# Minibinder variants against MinC

The target is the septum site-determining protein MinC from Bacillota.

Target sequence: MLSANEGETSAGISQGAIPSGTRAQPGKDNHTFLVCRTVRSGQVIKYPGNVVVMGDVHPGGEVVATGHVIIMGTLKGVVHAGAEGNEKAVVLAFHLQPTQLRIAGYIGRAPDDGDNTGTGGPEMARVQDDTVVIEKYQPGNEKRWLTQS

Starting binder sequence: MSLFEFLKNAFELLIEEAKEKKKSKKELEELLKKFEKLFEYYAKRENSEDYPEFLYALYKYRKIINQ

Folding the sequences together gives this model.
Amino acid sequence: MLSANEGETSAGISQGAIPSGTRAQPGKDNHTFLVCRTVRSGQVIKYPGNVVVMGDVHPGGEVVATGHVIIMGTLKGVVHAGAEGNEKAVVLAFHLQPTQLRIAGYIGRAPDDGDNTGTGGPEMARVQDDTVVIEKYQPGNEKRWLTQS
Amino acid sequence: MSLFEFLKNAFELLIEEAKEKKKSKKELEELLKKFEKLFEYYAKRENSEDYPEFLYALYKYRKIINQ
Repeated sequence: MLSANEGETSAGISQGAIPSGTRAQPGKDNHTFLVCRTVRSGQVIKYPGNVVVMGDVHPGGEVVATGHVIIMGTLKGVVHAGAEGNEKAVVLAFHLQPTQLRIAGYIGRAPDDGDNTGTGGPEMARVQDDTVVIEKYQPGNEKRWLTQS
Repeated sequence: MSLFEFLKNAFELLIEEAKEKKKSKKELEELLKKFEKLFEYYAKRENSEDYPEFLYALYKYRKIINQ
């Protein structure tokens, strides 16, 4: 959904109103919404599909997606991937320090200050064994989450 | 991994998704333009010397798309 409601949209968007009764699955032909700006405090992006933020998410900003969420900069706000129960959704950010992180029905803990050097590189959050785990992002075949593979 | 390396990798993910979904050449060019603006934004803020490397990566992909 979208282009008519929120900021600029560019790829595979405009699914109409909020769909219900449909479960998004990774590897399905989901649309990806490109947010070509920083999501600032008080702003909420909500999209039935994947969301890619080409910018940062400030504290107080919020991104909700039924699929994956990729933040190309720093995530310090609130994020919810897989919001309709898709436990295979992931959250990827160059600097992953969210105020709150959820994937499907699981709430992840924000990383402690222990890796606040700012040089740890990009991190990915995913559900493993009913728990949100944070791991270093490693380029590979898994990074084709936005497509079937 | 630097921010610019991450942006390049994220760009490649989006390009590969677009190609797998058989997006048109025009749609791929629009995506490239968005990445160019993003790279310019971060390069300007970070005063980064990695900007020429990003530009070369974008050039390679533009060349592939327009073949």

All structures and binding changes here are computed predictions, not measurements.

Variant 1. Helix 1 swaps p.Glu17Thr and p.Lys21Gln in the binder leave predicted binding about as it is. Glu17 rests against target Leu146 and Thr147, and Lys21 hydrogen-bonds to the backbone of target Asn30. The pose shifts and neither replacement finds a steady partner, suggesting that these contacts are dispensable. The starting design remains the reference.

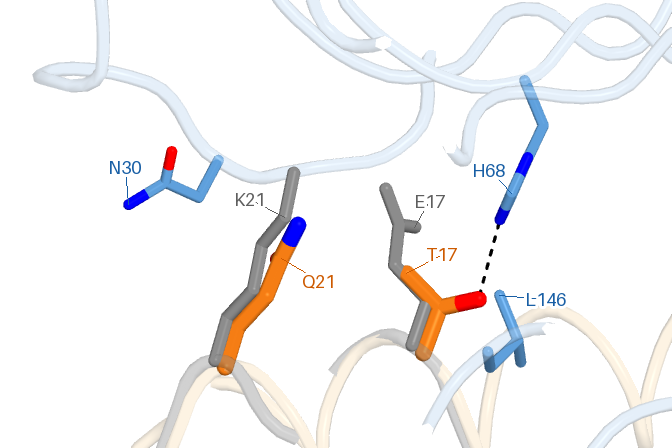
Binder swaps p.Glu17Thr and p.Lys21Gln near target Asn30, His68 and Leu146, with old side chains in gray overlaid on the new pose, new ones in orange and target residues in blue. Dashes in these pictures mark polar contacts in a single prediction; the text counts only contacts that most of the models share.

Variant 2. The binding call for p.Met1Ile, p.Leu13Met, p.Lys21Leu and p.Phe35His is a predicted loss. In the reference, Met1 touches target Pro122 and Pro139, Leu13 meets target Lys143, and Phe35 on helix 2 covers target Met54 and Met72. A more polar histidine may suit those methionines poorly, but the variant has no reliable pose and no swap can be singled out.

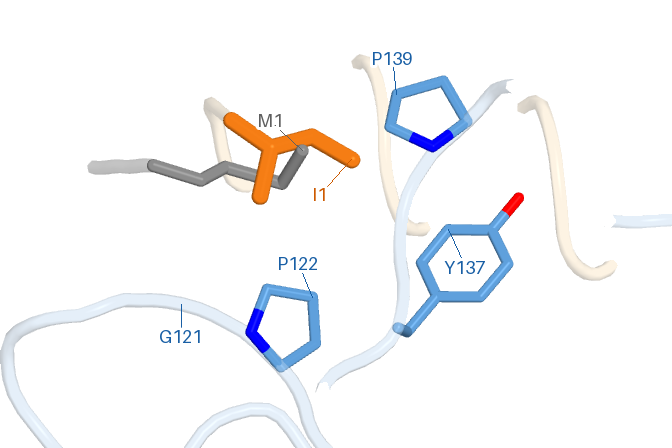
Binder swap p.Met1Ile near target Pro122, Tyr137 and Pro139.

Variant 3. Against the reference, the variant with p.Leu3Glu, p.Phe6Ile, p.Asn9Ala and p.Arg45Tyr ranks lower for predicted binding. Phe6 on helix 1 sits among target Met72, Leu92, Ala93, Phe94, Pro122 and Tyr137. Leu3 touches target Phe94, Asn9 grazes target Pro139, and Arg45 forms a salt bridge with target Asp56. Losing the ring or the charge pair could matter, though the new placement is uncertain.

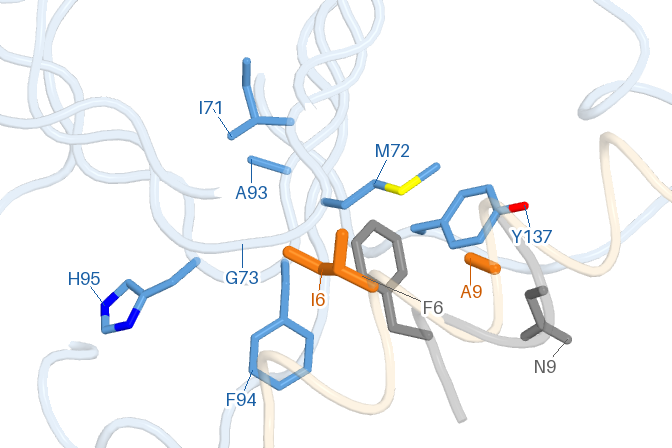
Binder swaps p.Phe6Ile and p.Asn9Ala, overlaid on the reference pose near target Met72, Phe94 and Tyr137.

Variant 4. Consider p.Phe6Arg, which is predicted to hurt binding. No dependable pose emerges, but this swap isolates position 6. The largely nonpolar pocket around the phenyl ring probably offers little to compensate for burying a charge.

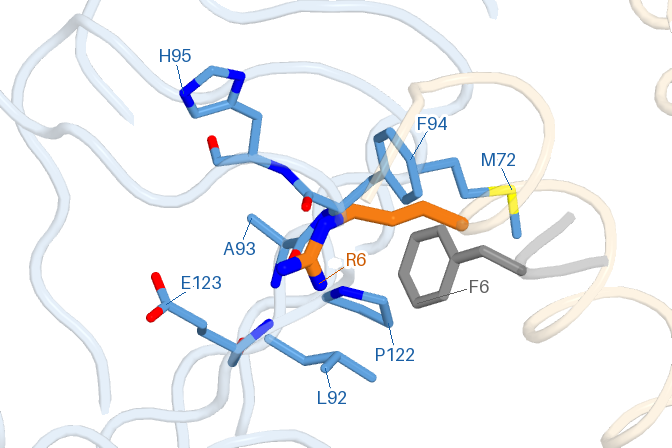
Binder swap p.Phe6Arg, overlaid on the reference pose near target Met72, Leu92 and Phe94.

Variant 5. Swaps p.Leu13Phe and p.Glu17Asp on helix 1, with p.Glu30Asn and p.Lys37Arg on helix 2, strengthen predicted binding. The pose shifts, and position 13 trades target Lys143 for His68, Val90, Glu142 and Trp145. Position 17 leaves target Leu146 and Thr147 to hydrogen-bond with His68. Binder positions 30 and 37 have no steady contact before or after, so the broader ring and shorter acid are the likelier contributors, though neither is isolated. All four swaps enter the reference.

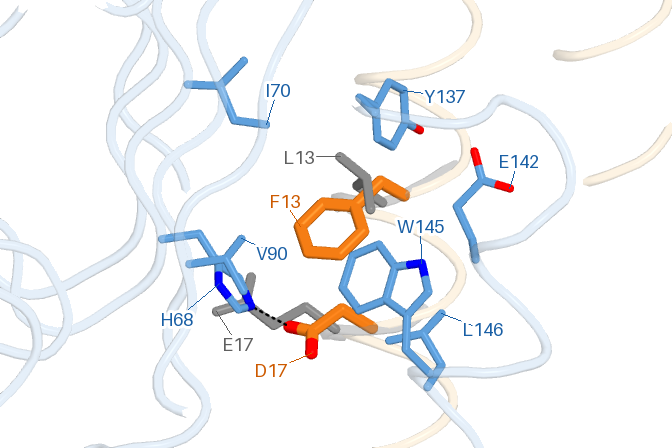
Binder swaps p.Leu13Phe and p.Glu17Asp near target His68, Val90 and Trp145, with the old binder overlaid on the new pose.

Variant 6. The call for p.Phe6Tyr with p.Phe13Tyr is a large loss of predicted binding. Each swap adds a hydroxyl to a ring already nestled against the target. Crowding or an unsatisfied polar group could be responsible, but the pose is too uncertain to tell.

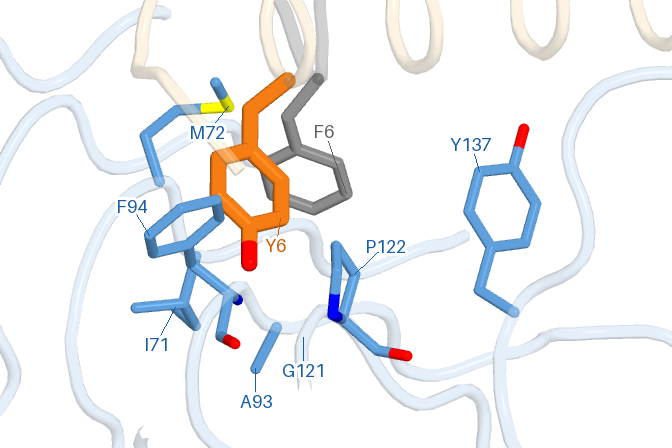
Binder swap p.Phe6Tyr, overlaid on the reference pose near target Met72, Phe94 and Pro122.

Variant 7. Compared with the reference, p.Leu14Asn with p.Asn30Lys ranks lower for modelled binding. Leu14 on helix 1 lies against target Asn50, His68 and Ile70, whereas Asn14 hydrogen-bonds to the backbone of target Thr32 in a different pose. Binder position 30 still has no steady partner. The new bond apparently does not make up for leucine's nonpolar packing.

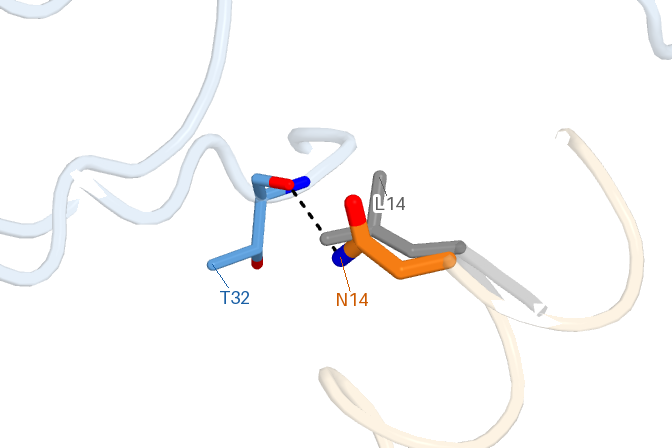
Binder swap p.Leu14Asn near target Thr32, with the old binder overlaid on the new pose.

Variant 8. Take p.Phe6Ser with p.Leu31Ile, a pair predicted to hurt binding badly. Leu31 on helix 2 touches target Thr32 in the reference, and the variant cannot be placed with confidence. Small, polar serine would leave the Phe6 pocket mostly empty, a plausible cause, although Ile31 may contribute.

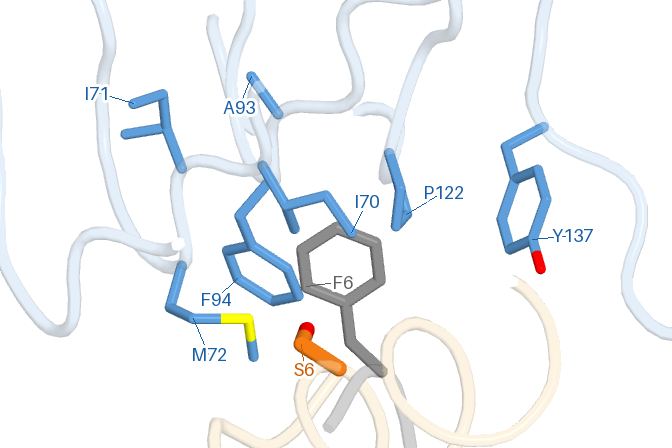
Binder swap p.Phe6Ser, overlaid on the reference pose near target Met72, Phe94 and Tyr137.

Variant 9. Helix 1 swap p.Leu14Phe greatly weakens predicted binding. With no trustworthy pose, the new contacts are unknown. Since phenylalanine is also hydrophobic, the space beside target Asn50, His68 and Ile70 seems to select for size and shape as well.

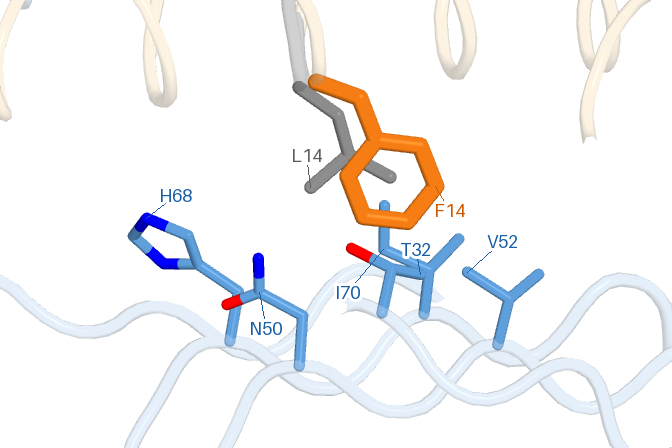
Binder swap p.Leu14Phe, overlaid on the reference pose near target Asn50, His68 and Ile70.

Variant 10. The binding call for p.Leu3Lys with p.Glu16Arg, both on helix 1, is a predicted gain. Lys3 keeps leucine's contact with target Phe94 but drops Met72, and Arg16 only brushes target Leu146, where glutamate rested. Elsewhere, binder Asn9 gains a backbone hydrogen bond to target Tyr137, binder Tyr41 reaches target Met54, and binder Leu14 leaves target His68. The benefit may therefore be indirect, and cannot be assigned to either swap. Both join the reference.

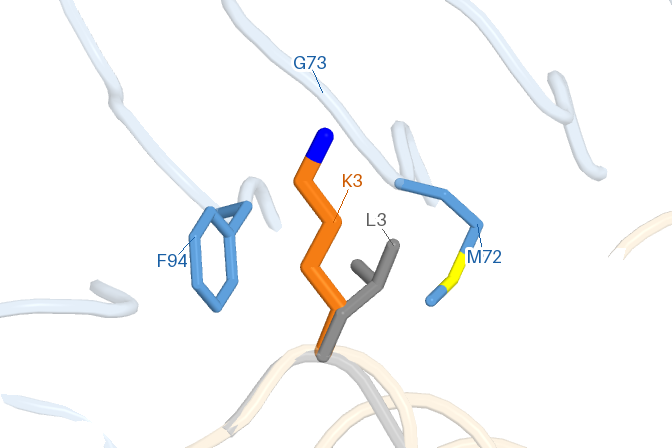
Binder swap p.Leu3Lys near target Met72, Gly73 and Phe94.

Variant 11. Benchmarked against the reference, p.Phe6Met with p.Arg16Val ranks far lower for predicted binding. Met6 retains most of the pocket but loses target Tyr137, while Val16 settles against target Leu146. The recently gained contacts of binder Asn9 and Tyr41 disappear. A flexible chain may brace the pocket less well than a flat ring, though valine could share the blame.

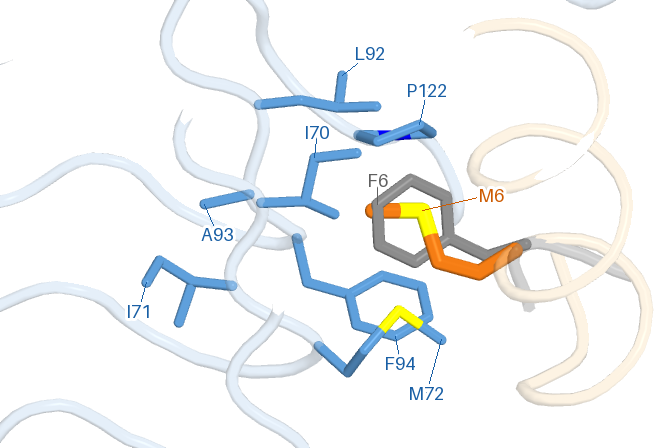
Binder swap p.Phe6Met near target Met72, Leu92, Phe94 and Pro122.

Variant 12. Next come p.Leu7Glu, p.Arg16Leu, p.Asp17Glu and p.Lys23Pro, which are expected to hurt binding severely. Glu7 takes over leucine's contact with target Met72, putting a charge against a nonpolar side chain. Leu16 skims target Lys143 and Leu146, Glu17 keeps the hydrogen bond to target His68, and Pro23 in the loop loses lysine's contact with target Asn30. The charge at position 7 and a stiffer loop are both possible causes.

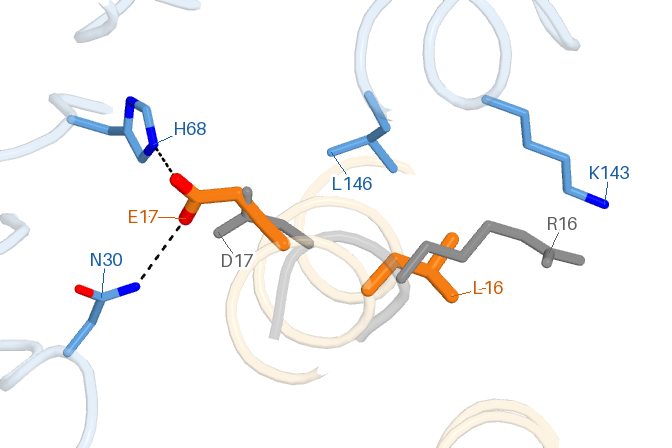
Binder swaps p.Asp17Glu and p.Arg16Leu near target His68, Lys143 and Leu146.

Variant 13. Helix 1 swap p.Glu20Arg leaves computed binding essentially unchanged. Arginine lies against target Leu146, which glutamate only grazes. Neither the closer contact nor the reversed charge seems to count for much, and the reference keeps Glu20.

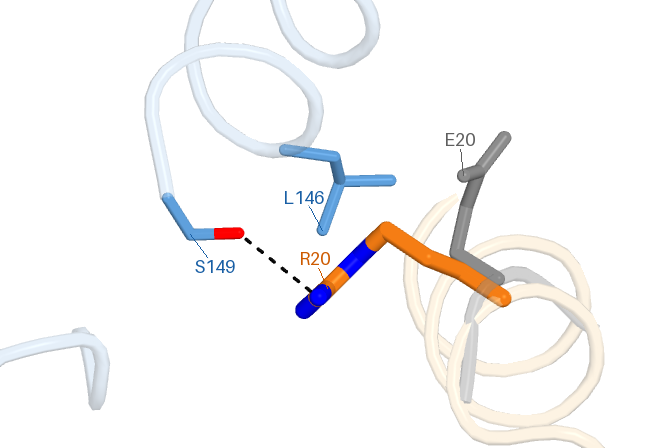
Binder swap p.Glu20Arg near target Leu146 and Ser149.

Variant 14. The call for p.Leu14Val with p.Glu27Arg is a steep loss of predicted binding. Position 14 moves from target Asn50 and Ile70 to Thr32, while Arg27 on helix 2 turns a faint contact with target His31 into a hydrogen bond. Binder Leu7, Ala10 and Phe11 gain contacts with target methionines, but binder Asn9 loses its hydrogen bond, and Lys34 and Tyr41 lose packing. The shorter valine may seat the helix less favorably, though its effect is not isolated.

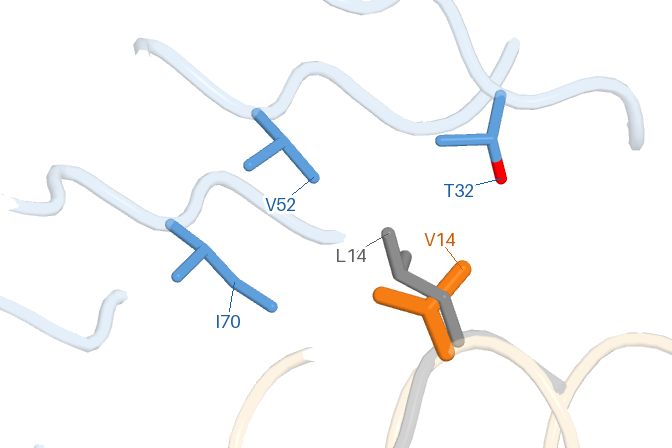
Binder swap p.Leu14Val near target Thr32, Val52 and Ile70, with the old binder overlaid on the new pose.

Variant 15. Relative to the reference, p.Phe6Trp with p.Leu14Ile ranks far lower for modelled binding. Trp6 reaches target Ile70 and hydrogen-bonds to the Met72 backbone, but loses Leu92. Ile14 keeps target Ile70 and loses Asn50. Binder Arg16 gains a salt bridge to target Glu142, while binder Asn9, Lys34 and Tyr41 lose packing. The altered shapes may cost more in overall fit than the new polar bonds return.

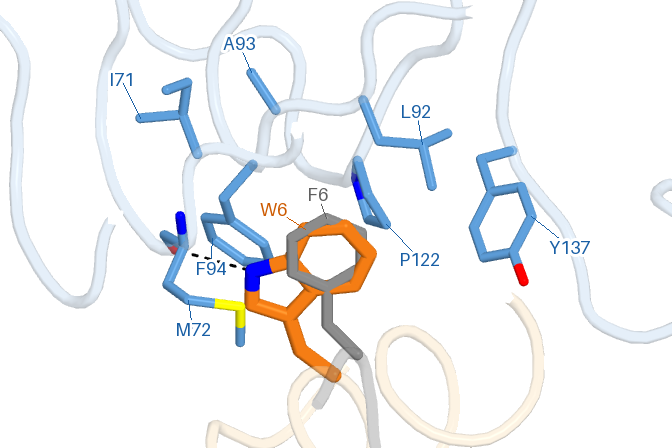
Binder swap p.Phe6Trp near target Met72, Leu92, Phe94 and Tyr137.

Variant 16. Consider p.Tyr61Phe, which is predicted to help binding. The swap removes a hydroxyl on helix 3, where neither residue steadily touches the target, so the contacts do not explain the gain. Phe61 enters the reference.

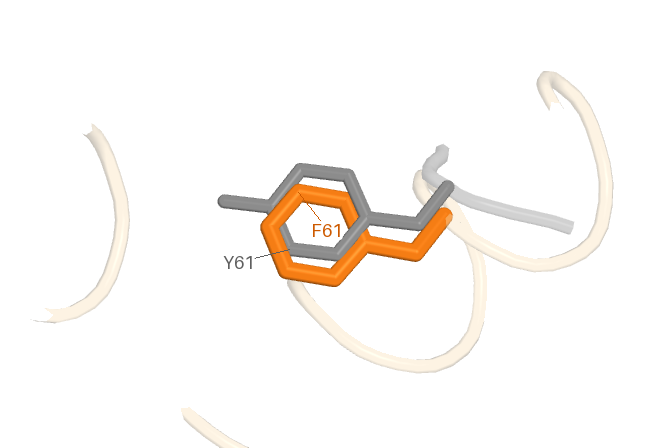
Binder swap p.Tyr61Phe, with no target residue close enough to be drawn.

Variant 16 is the best design overall, with a confidently modelled interface and far better predicted binding than the start. It carries p.Leu3Lys, p.Leu13Phe, p.Glu16Arg, p.Glu17Asp, p.Glu30Asn, p.Lys37Arg and p.Tyr61Phe.

Final binder sequence: MSKFEFLKNAFEFLIRDAKEKKKSKKELENLLKKFERLFEYYAKRENSEDYPEFLYALYKFRKIINQ

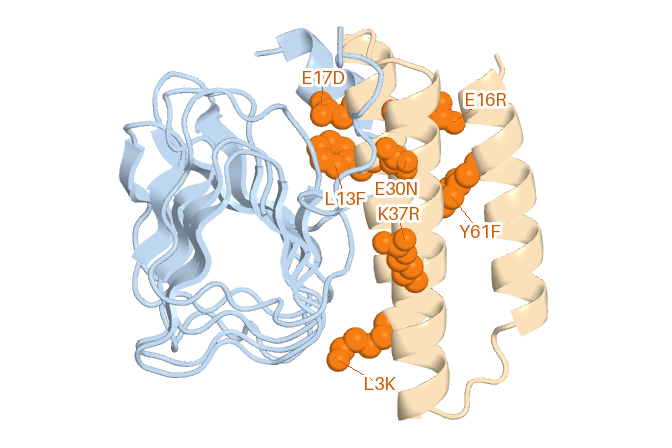
The whole final complex, with the target in pale blue, the binder in pale orange and side chains that differ from the start as orange spheres.

The predictions favor a binder whose first helix presents closely fitted nonpolar side chains: Phe6 in the target pocket around Met72, Leu92, Phe94 and Tyr137, Phe13 against target His68, Val90 and Trp145, and Leu14 on target Ile70. Hydrogen bonds accompany them, from the short acid Asp17 to target His68 and from Asn9 to target Tyr137. On helix 2, Leu31, Lys34, Leu38, Tyr41 and Tyr42 cover the target surface around Thr32, Leu34 and Met54. The binder's Lys3 and Arg16 are favored as a pair, as is Phe61 away from the interface.

The predictions argue against a charge at binder position 6 or an aromatic ring at position 14. Every other replacement tried at these two sites also ranks lower, although always alongside other swaps, and extra hydrogen bonds do not rescue those variants.